# Substitutions in a minibinder against a bacterial zinc ribbon protein

The target was a putative zinc ribbon domain-containing protein from bacteria, possibly a single domain of it.

Target sequence: MEEKICQSCGMNMKSAEDFGTNADGTRNEEYCIYCYQNGTFTRDVTMEEMVETNLEYLDHWNKETGNNFTPDEARPMLREFLSILKRWNKE

Starting binder sequence: SLRKLKHKFLKIILLFIEEDPKQTKSKISTPFAFLTYYKAVLEGLKQKLTKEEILKILIQMFKKRVKNKKVVERITKEAEKMLNQ

The two are predicted to dock like this:
């Protein structure tokens, strides 16, 4: 569900420290600490820039799972993935 | 339409990832767990499989990773419902 996956970068939020913070200091349940602090996004990036950030981890992922995705193969799929997250979904 | 069908599969894949503890344990694994499932969708579409055949493939992938029979039964029923809406 959206509450367990950062709706900006797609990372898994599995412990209290992973969650972002609202302006009043309470936990934000939708965005991770790396993307959202004090009620605002920490970086002003486009969805395409977020895709490229995720691609930086592609080699690690391939090695970890025995896959061999190329950046060109992964990029359009990651774009579709991010497009359904709350931050990027235009509806 | 193809766009609407792909969107349904994207949502179903997120449902599966949410229930897969191993895929949700690593901070960097969720986007790439998505790639593994979605590649199967794209390949199925390329091979002209029906949406039901593609879902069956995704469910088999899910069952390999999640062994709780009650969770699998609930989540697969939800996925089937989502695909047919």

All structures and outcomes here were computed from models of the binding interface, not measured.

## p.Lys11Arg

The p.Lys11Arg mutant was predicted to bind about as well as the starting binder, which remained the working design. Lys11, in the binder's first helix, only grazed target Ile84, and arginine merely brushed target Ile84 and Asn89. The exchange kept a long, positive side chain at the edge of the interface.

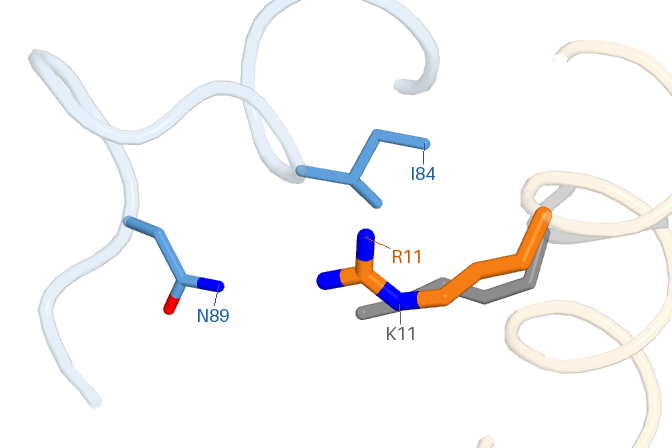
Close-up of p.Lys11Arg, with the old side chain in gray, the new one in orange, and target Ile84 and Asn89 in blue. Each close-up shows one of several predicted models, with close polar atoms joined by dashes; the text goes by what most predictions agree on, which may be fewer bonds.

## p.Leu35Tyr

The substitution p.Leu35Tyr was predicted to weaken binding greatly and was dropped. Leu35, in the binder's second helix, had rested against a hydrophobic patch of target Phe69, Met77 and Leu78. Tyrosine may have been too bulky or polar for it, but the mutant could not be placed reliably, so its contacts were unknown.

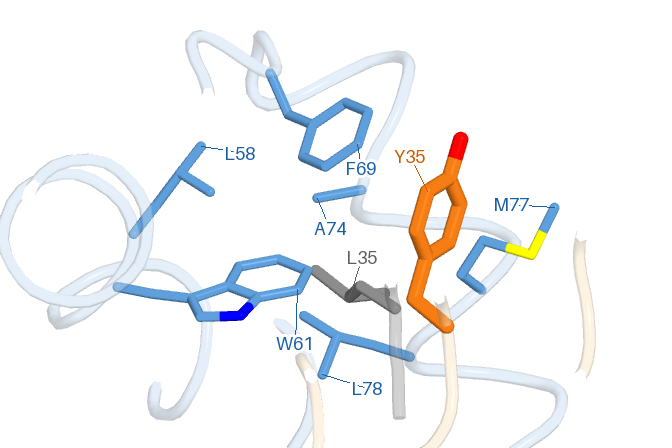
The p.Leu35Tyr site with target Phe69, Met77 and Leu78.

## p.Leu42Phe

With p.Leu42Phe, the design was a poorer predicted binder, so leucine stayed. This second-helix leucine touched target Met77, while phenylalanine also reached target Pro76. Elsewhere, binder Thr30 gained a hydrogen bond to the backbone of target Asn12. These added contacts did not explain the decline.

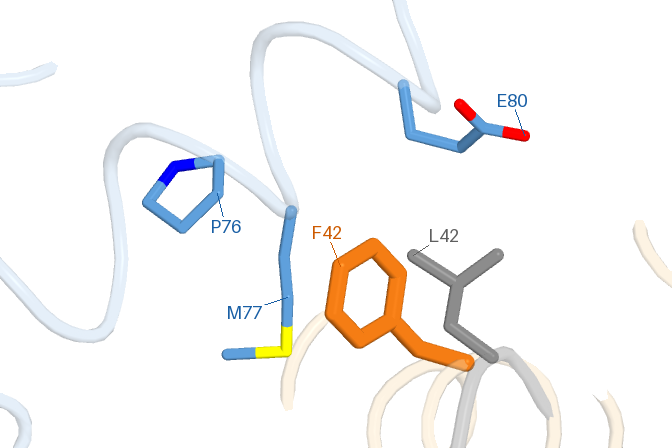
The p.Leu42Phe site with target Pro76, Met77 and Glu80, the old binder overlaid on the new pose.

## p.Phe32Ala

The substitution p.Phe32Ala was predicted to strengthen binding greatly, and this mutant became the working design. Phe32, early in the binder's second helix, had contacted target Tyr57, Leu58 and Trp61; alanine touched only the tryptophan. However, binder Pro31 now met target Trp61, and binder Thr36 hydrogen-bonded to target Asn67. Removing the ring probably let the helix settle more comfortably against the target.

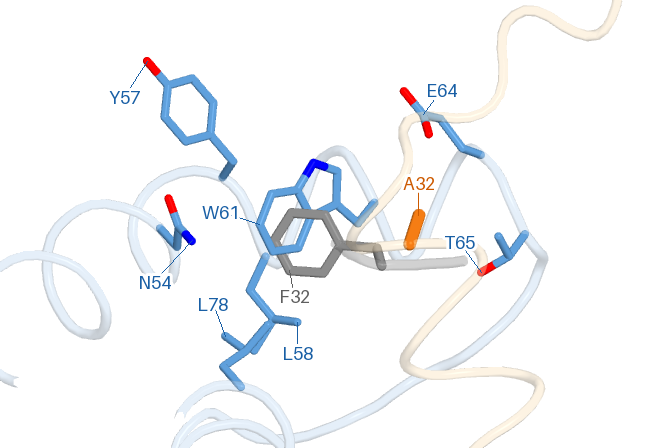
View of p.Phe32Ala with target Tyr57, Leu58 and Trp61.

## p.Thr30His

The p.Thr30His mutant was predicted to bind worse and was set aside. Thr30, at the start of the binder's second helix, lay against target Ile5 and Phe81 and hydrogen-bonded to target Asn12 through both backbone and side chain. Histidine kept the backbone bond, touched target Ile5 and Asn12, and bonded to target Glu3, while the backbone of binder Ile28 gained a bond to target Asn12. Despite these additions, the ring may have been too large for the site.

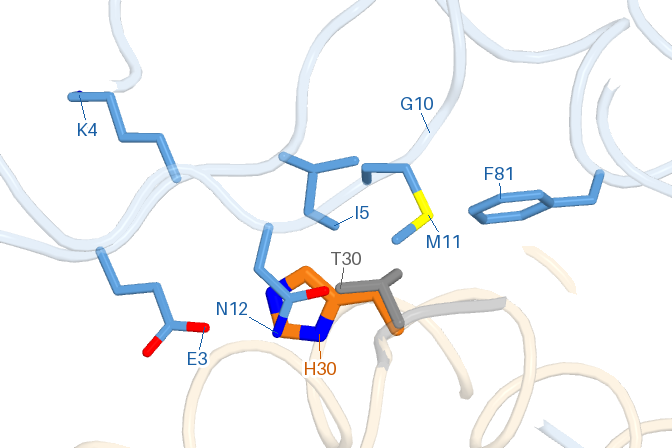
View of p.Thr30His with target Glu3, Ile5, Asn12 and Phe81.

## p.Thr30Ala

Introducing p.Thr30Ala gave a better predicted binder, which became the working design. Alanine retained the contact with target Ile5 and the backbone bond to target Asn12, but gave up threonine's side-chain bond. Both it and binder Leu14 lost contact with target Phe81. Taken with the histidine result, this suggested that small size mattered more here than side-chain hydrogen bonding.

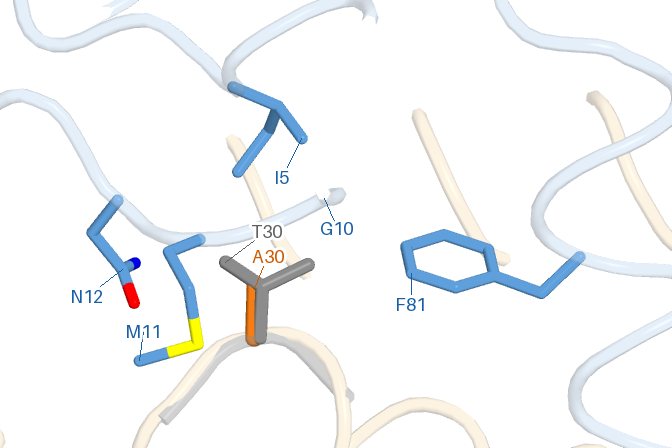
Close-up of p.Thr30Ala with target Ile5, Asn12 and Phe81.

## p.Pro21Met

The p.Pro21Met mutant was predicted to bind better, and methionine joined both alanines in the working design. Pro21, in the binder's first helix, had touched only target Glu3, whereas methionine spread across target Glu3, Lys4, Ile5 and Asn12. Binder Ser26 gained hydrogen bonds to target Glu3, and binder Leu14 regained target Phe81, although binder Ser29 and Leu42 lost their respective contacts with target Trp61 and Met77.

The long, flexible side chain plausibly covered surface that proline could not reach. Replacing proline, which lacks a backbone amide hydrogen, may also have suited the helix.

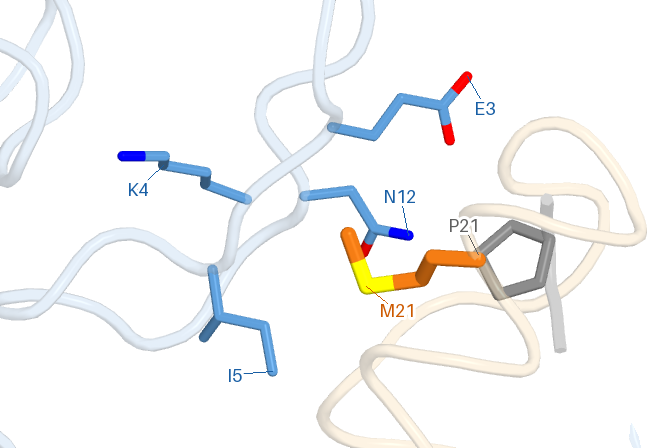
The p.Pro21Met site with target Glu3, Lys4, Ile5 and Asn12.

## p.Leu35Lys

The substitution p.Leu35Lys was predicted to weaken binding and was not kept. Like leucine, lysine lay against target Phe69, Ala74, Met77 and Leu78, and binder Phe34 additionally reached target Glu80. Because the neighbors of this position were unchanged, the likely cost was moving a charged group out of water and into a hydrophobic patch.

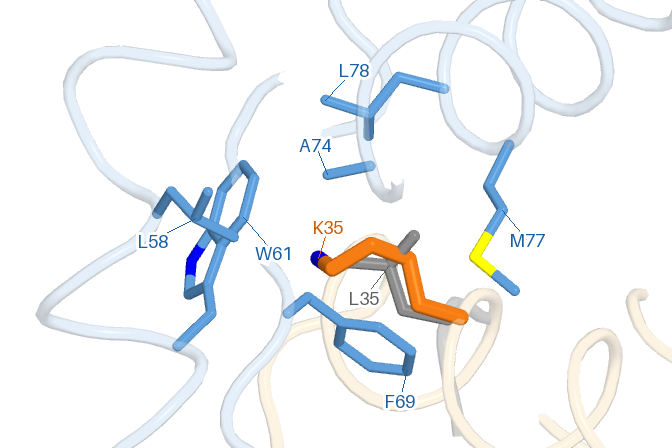
View of p.Leu35Lys with target Phe69, Ala74, Met77 and Leu78.

## p.Ile28Leu

Predicted binding was essentially unchanged by p.Ile28Leu, so the working design kept isoleucine. In the loop between the binder's helices, either residue hydrogen-bonded to target Asn12 through its backbone. Leucine also touched target Glu64, but the hydrogen bonds of binder Ser26 shifted from target Glu3 and Asn12 to target Lys14. Gains and losses may have balanced.

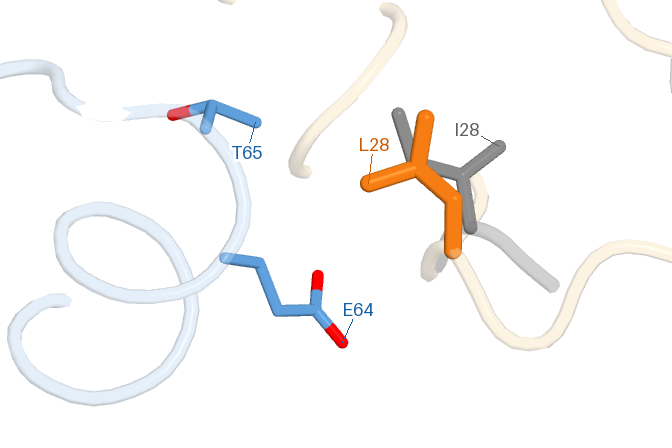
Close-up of p.Ile28Leu with target Glu64 and Thr65.

## p.Ala32Tyr

The p.Ala32Tyr mutant was a poorer predicted binder, and alanine stayed. Where alanine met only target Trp61, tyrosine added target Thr65, Asn67 and Phe69, hydrogen-bonding to the threonine and asparagine. Among other shifts, binder Lys39 gained a salt bridge with target Glu73, while binder Ser29 and Thr36 lost their respective bonds to target Glu64 and Asn67. As with phenylalanine, a large ring seemed to make its own contacts at its neighbors' expense.

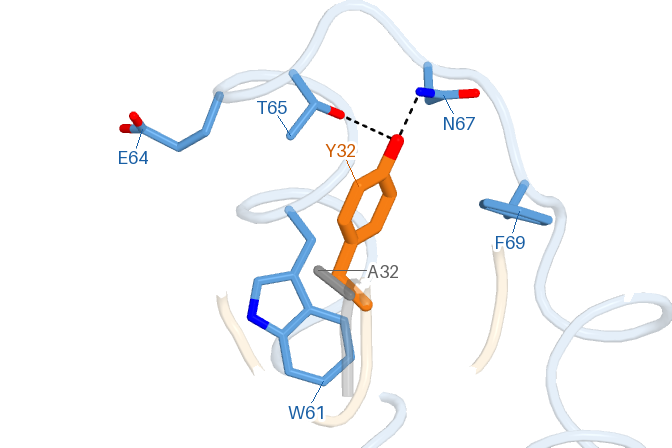
The p.Ala32Tyr site with target Trp61, Thr65, Asn67 and Phe69.

## p.Lys25Arg

With p.Lys25Arg, predicted binding stayed about level, and the working design was retained. Both lysine and arginine at this binder loop position only skimmed target Glu3. The positive charge was conserved, and the contact was probably too slight for its shape to matter.

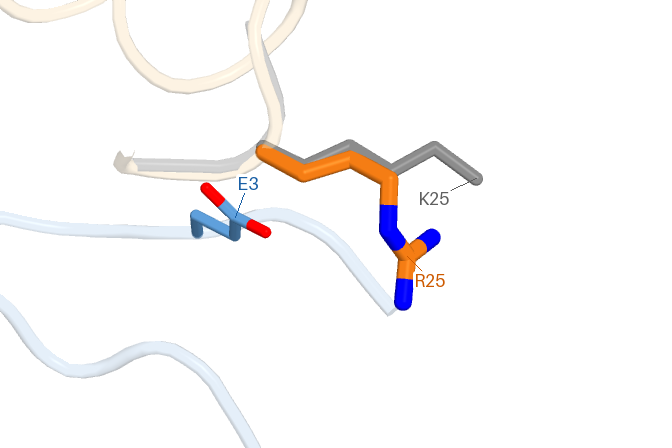
View of p.Lys25Arg with target Glu3.

## p.Glu18Leu

The p.Glu18Leu mutant was predicted to bind neither better nor worse and was not carried forward. Glutamate and leucine each touched target Ile5 from the binder's first helix. Leucine might seem the more natural partner for isoleucine, but any benefit may have been offset by binder Leu14 losing contact with target Phe81.

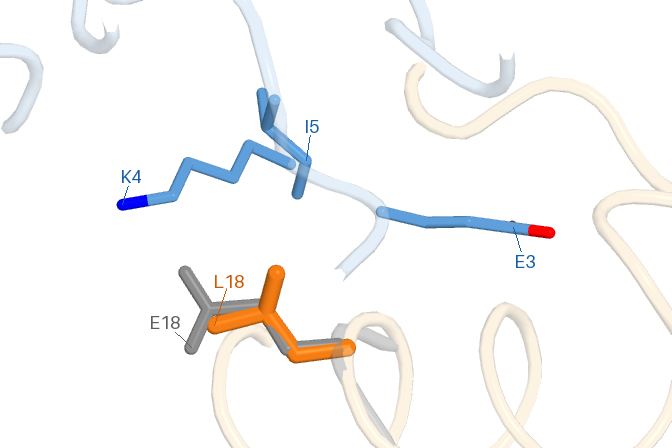
Close-up of p.Glu18Leu with target Glu3, Lys4 and Ile5.

## p.Ile28Ser

Introducing p.Ile28Ser made no appreciable difference to predicted binding, and isoleucine again stayed. Serine preserved the backbone hydrogen bond to target Asn12. Since a small polar residue served as well as isoleucine or leucine, this loop position appeared to contribute mainly through its backbone.

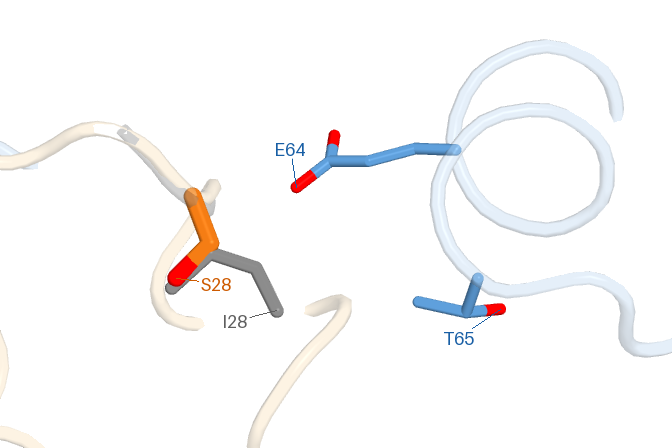
The p.Ile28Ser site with target Glu64 and Thr65.

## p.Ala30Ile

The substitution p.Ala30Ile was predicted to weaken binding and was dropped. Isoleucine kept alanine's contacts and added packing against target Asn12 and Phe81, while binder Leu35 and Leu42 gained contacts too. In the first helix, however, binder Ile17, Met21 and Lys22 lost their packing against target Ile5, Asn12 and Glu2, respectively. The branched side chain may have nudged that helix away, consistent with the preference for alanine over threonine and histidine.

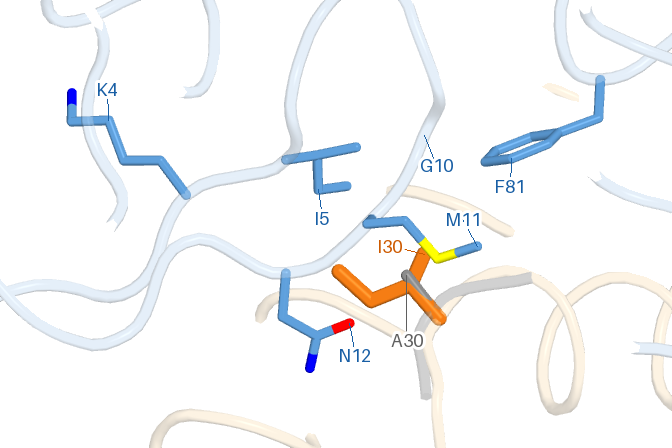
View of p.Ala30Ile with target Ile5, Asn12 and Phe81.

## p.Leu35Met

The p.Leu35Met mutant was a comparable predicted binder, so leucine remained. Methionine covered the same target Phe69, Ala74, Met77 and Leu78 and extended to target Trp61. Binder Phe34 reached target Glu80, while binder Leu14, Ile17 and Glu18 lost contacts. Unlike tyrosine or lysine, methionine is both flexible and nonpolar, which probably explained why the patch tolerated it.

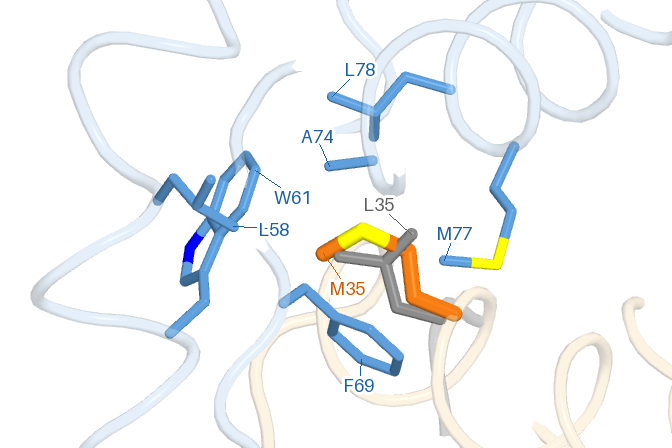
Close-up of p.Leu35Met with target Trp61, Phe69, Met77 and Leu78.

## p.Ser29Gln

Predicted binding held roughly steady with p.Ser29Gln, which was not adopted. In the binder's loop, serine had hydrogen-bonded to target Glu64. Glutamine instead lay against target Met11 and Asn12, bonding to the latter's backbone. Binder Leu42 regained target Met77, but binder Ser26 lost its bonds to target Glu3 and Asn12. The loop apparently traded one polar arrangement for another of similar value.

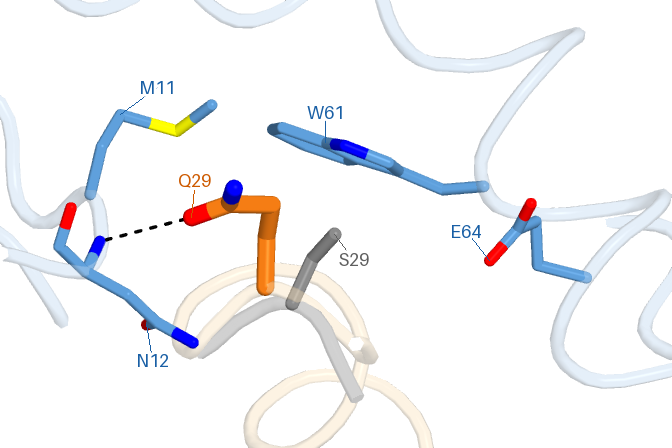
The p.Ser29Gln site with target Met11, Asn12 and Glu64.

## The design with p.Pro21Met, p.Thr30Ala and p.Phe32Ala

The best design overall carried p.Pro21Met, p.Thr30Ala and p.Phe32Ala. It was a far better predicted binder than the starting sequence, and its interface was modelled with confidence.

Final binder sequence: SLRKLKHKFLKIILLFIEEDMKQTKSKISAPAAFLTYYKAVLEGLKQKLTKEEILKILIQMFKKRVKNKKVVERITKEAEKMLNQ

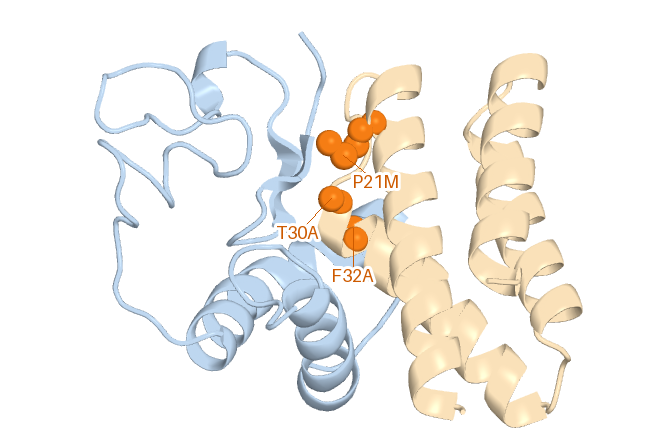
The whole final complex, with the target in pale blue, the binder in pale orange and the substituted side chains as orange spheres.

## What the predictions favored

In the binder's second helix, Pro31, Phe34, Leu35 and Tyr38 covered a largely hydrophobic surface that included target Trp61, Phe69, Met77, Leu78 and Phe81. The predictions favored leucine or methionine at binder position 35, with small alanines at positions 30 and 32. In the first helix, they favored methionine over proline at position 21, facing target Glu3 to Ile5 and Asn12. Binder Leu10 and Leu14 rested on target Ile84, but like binder Pro31, Phe34 and Tyr38, they were never varied.

The binder's loop supplied hydrogen bonds through Ser26, Ser29 and the backbone of residue 28. Binder positions 11, 18, 25, 28 and 29 tolerated the replacements tried, without benefit.

The choices to avoid in the binder, according to the predictions, were larger side chains at position 30, aromatic rings at 32, tyrosine or lysine at 35, and phenylalanine at 42. Several of these added contacts yet gave poorer predicted binders, so a side chain was best judged by how the whole interface accommodated it.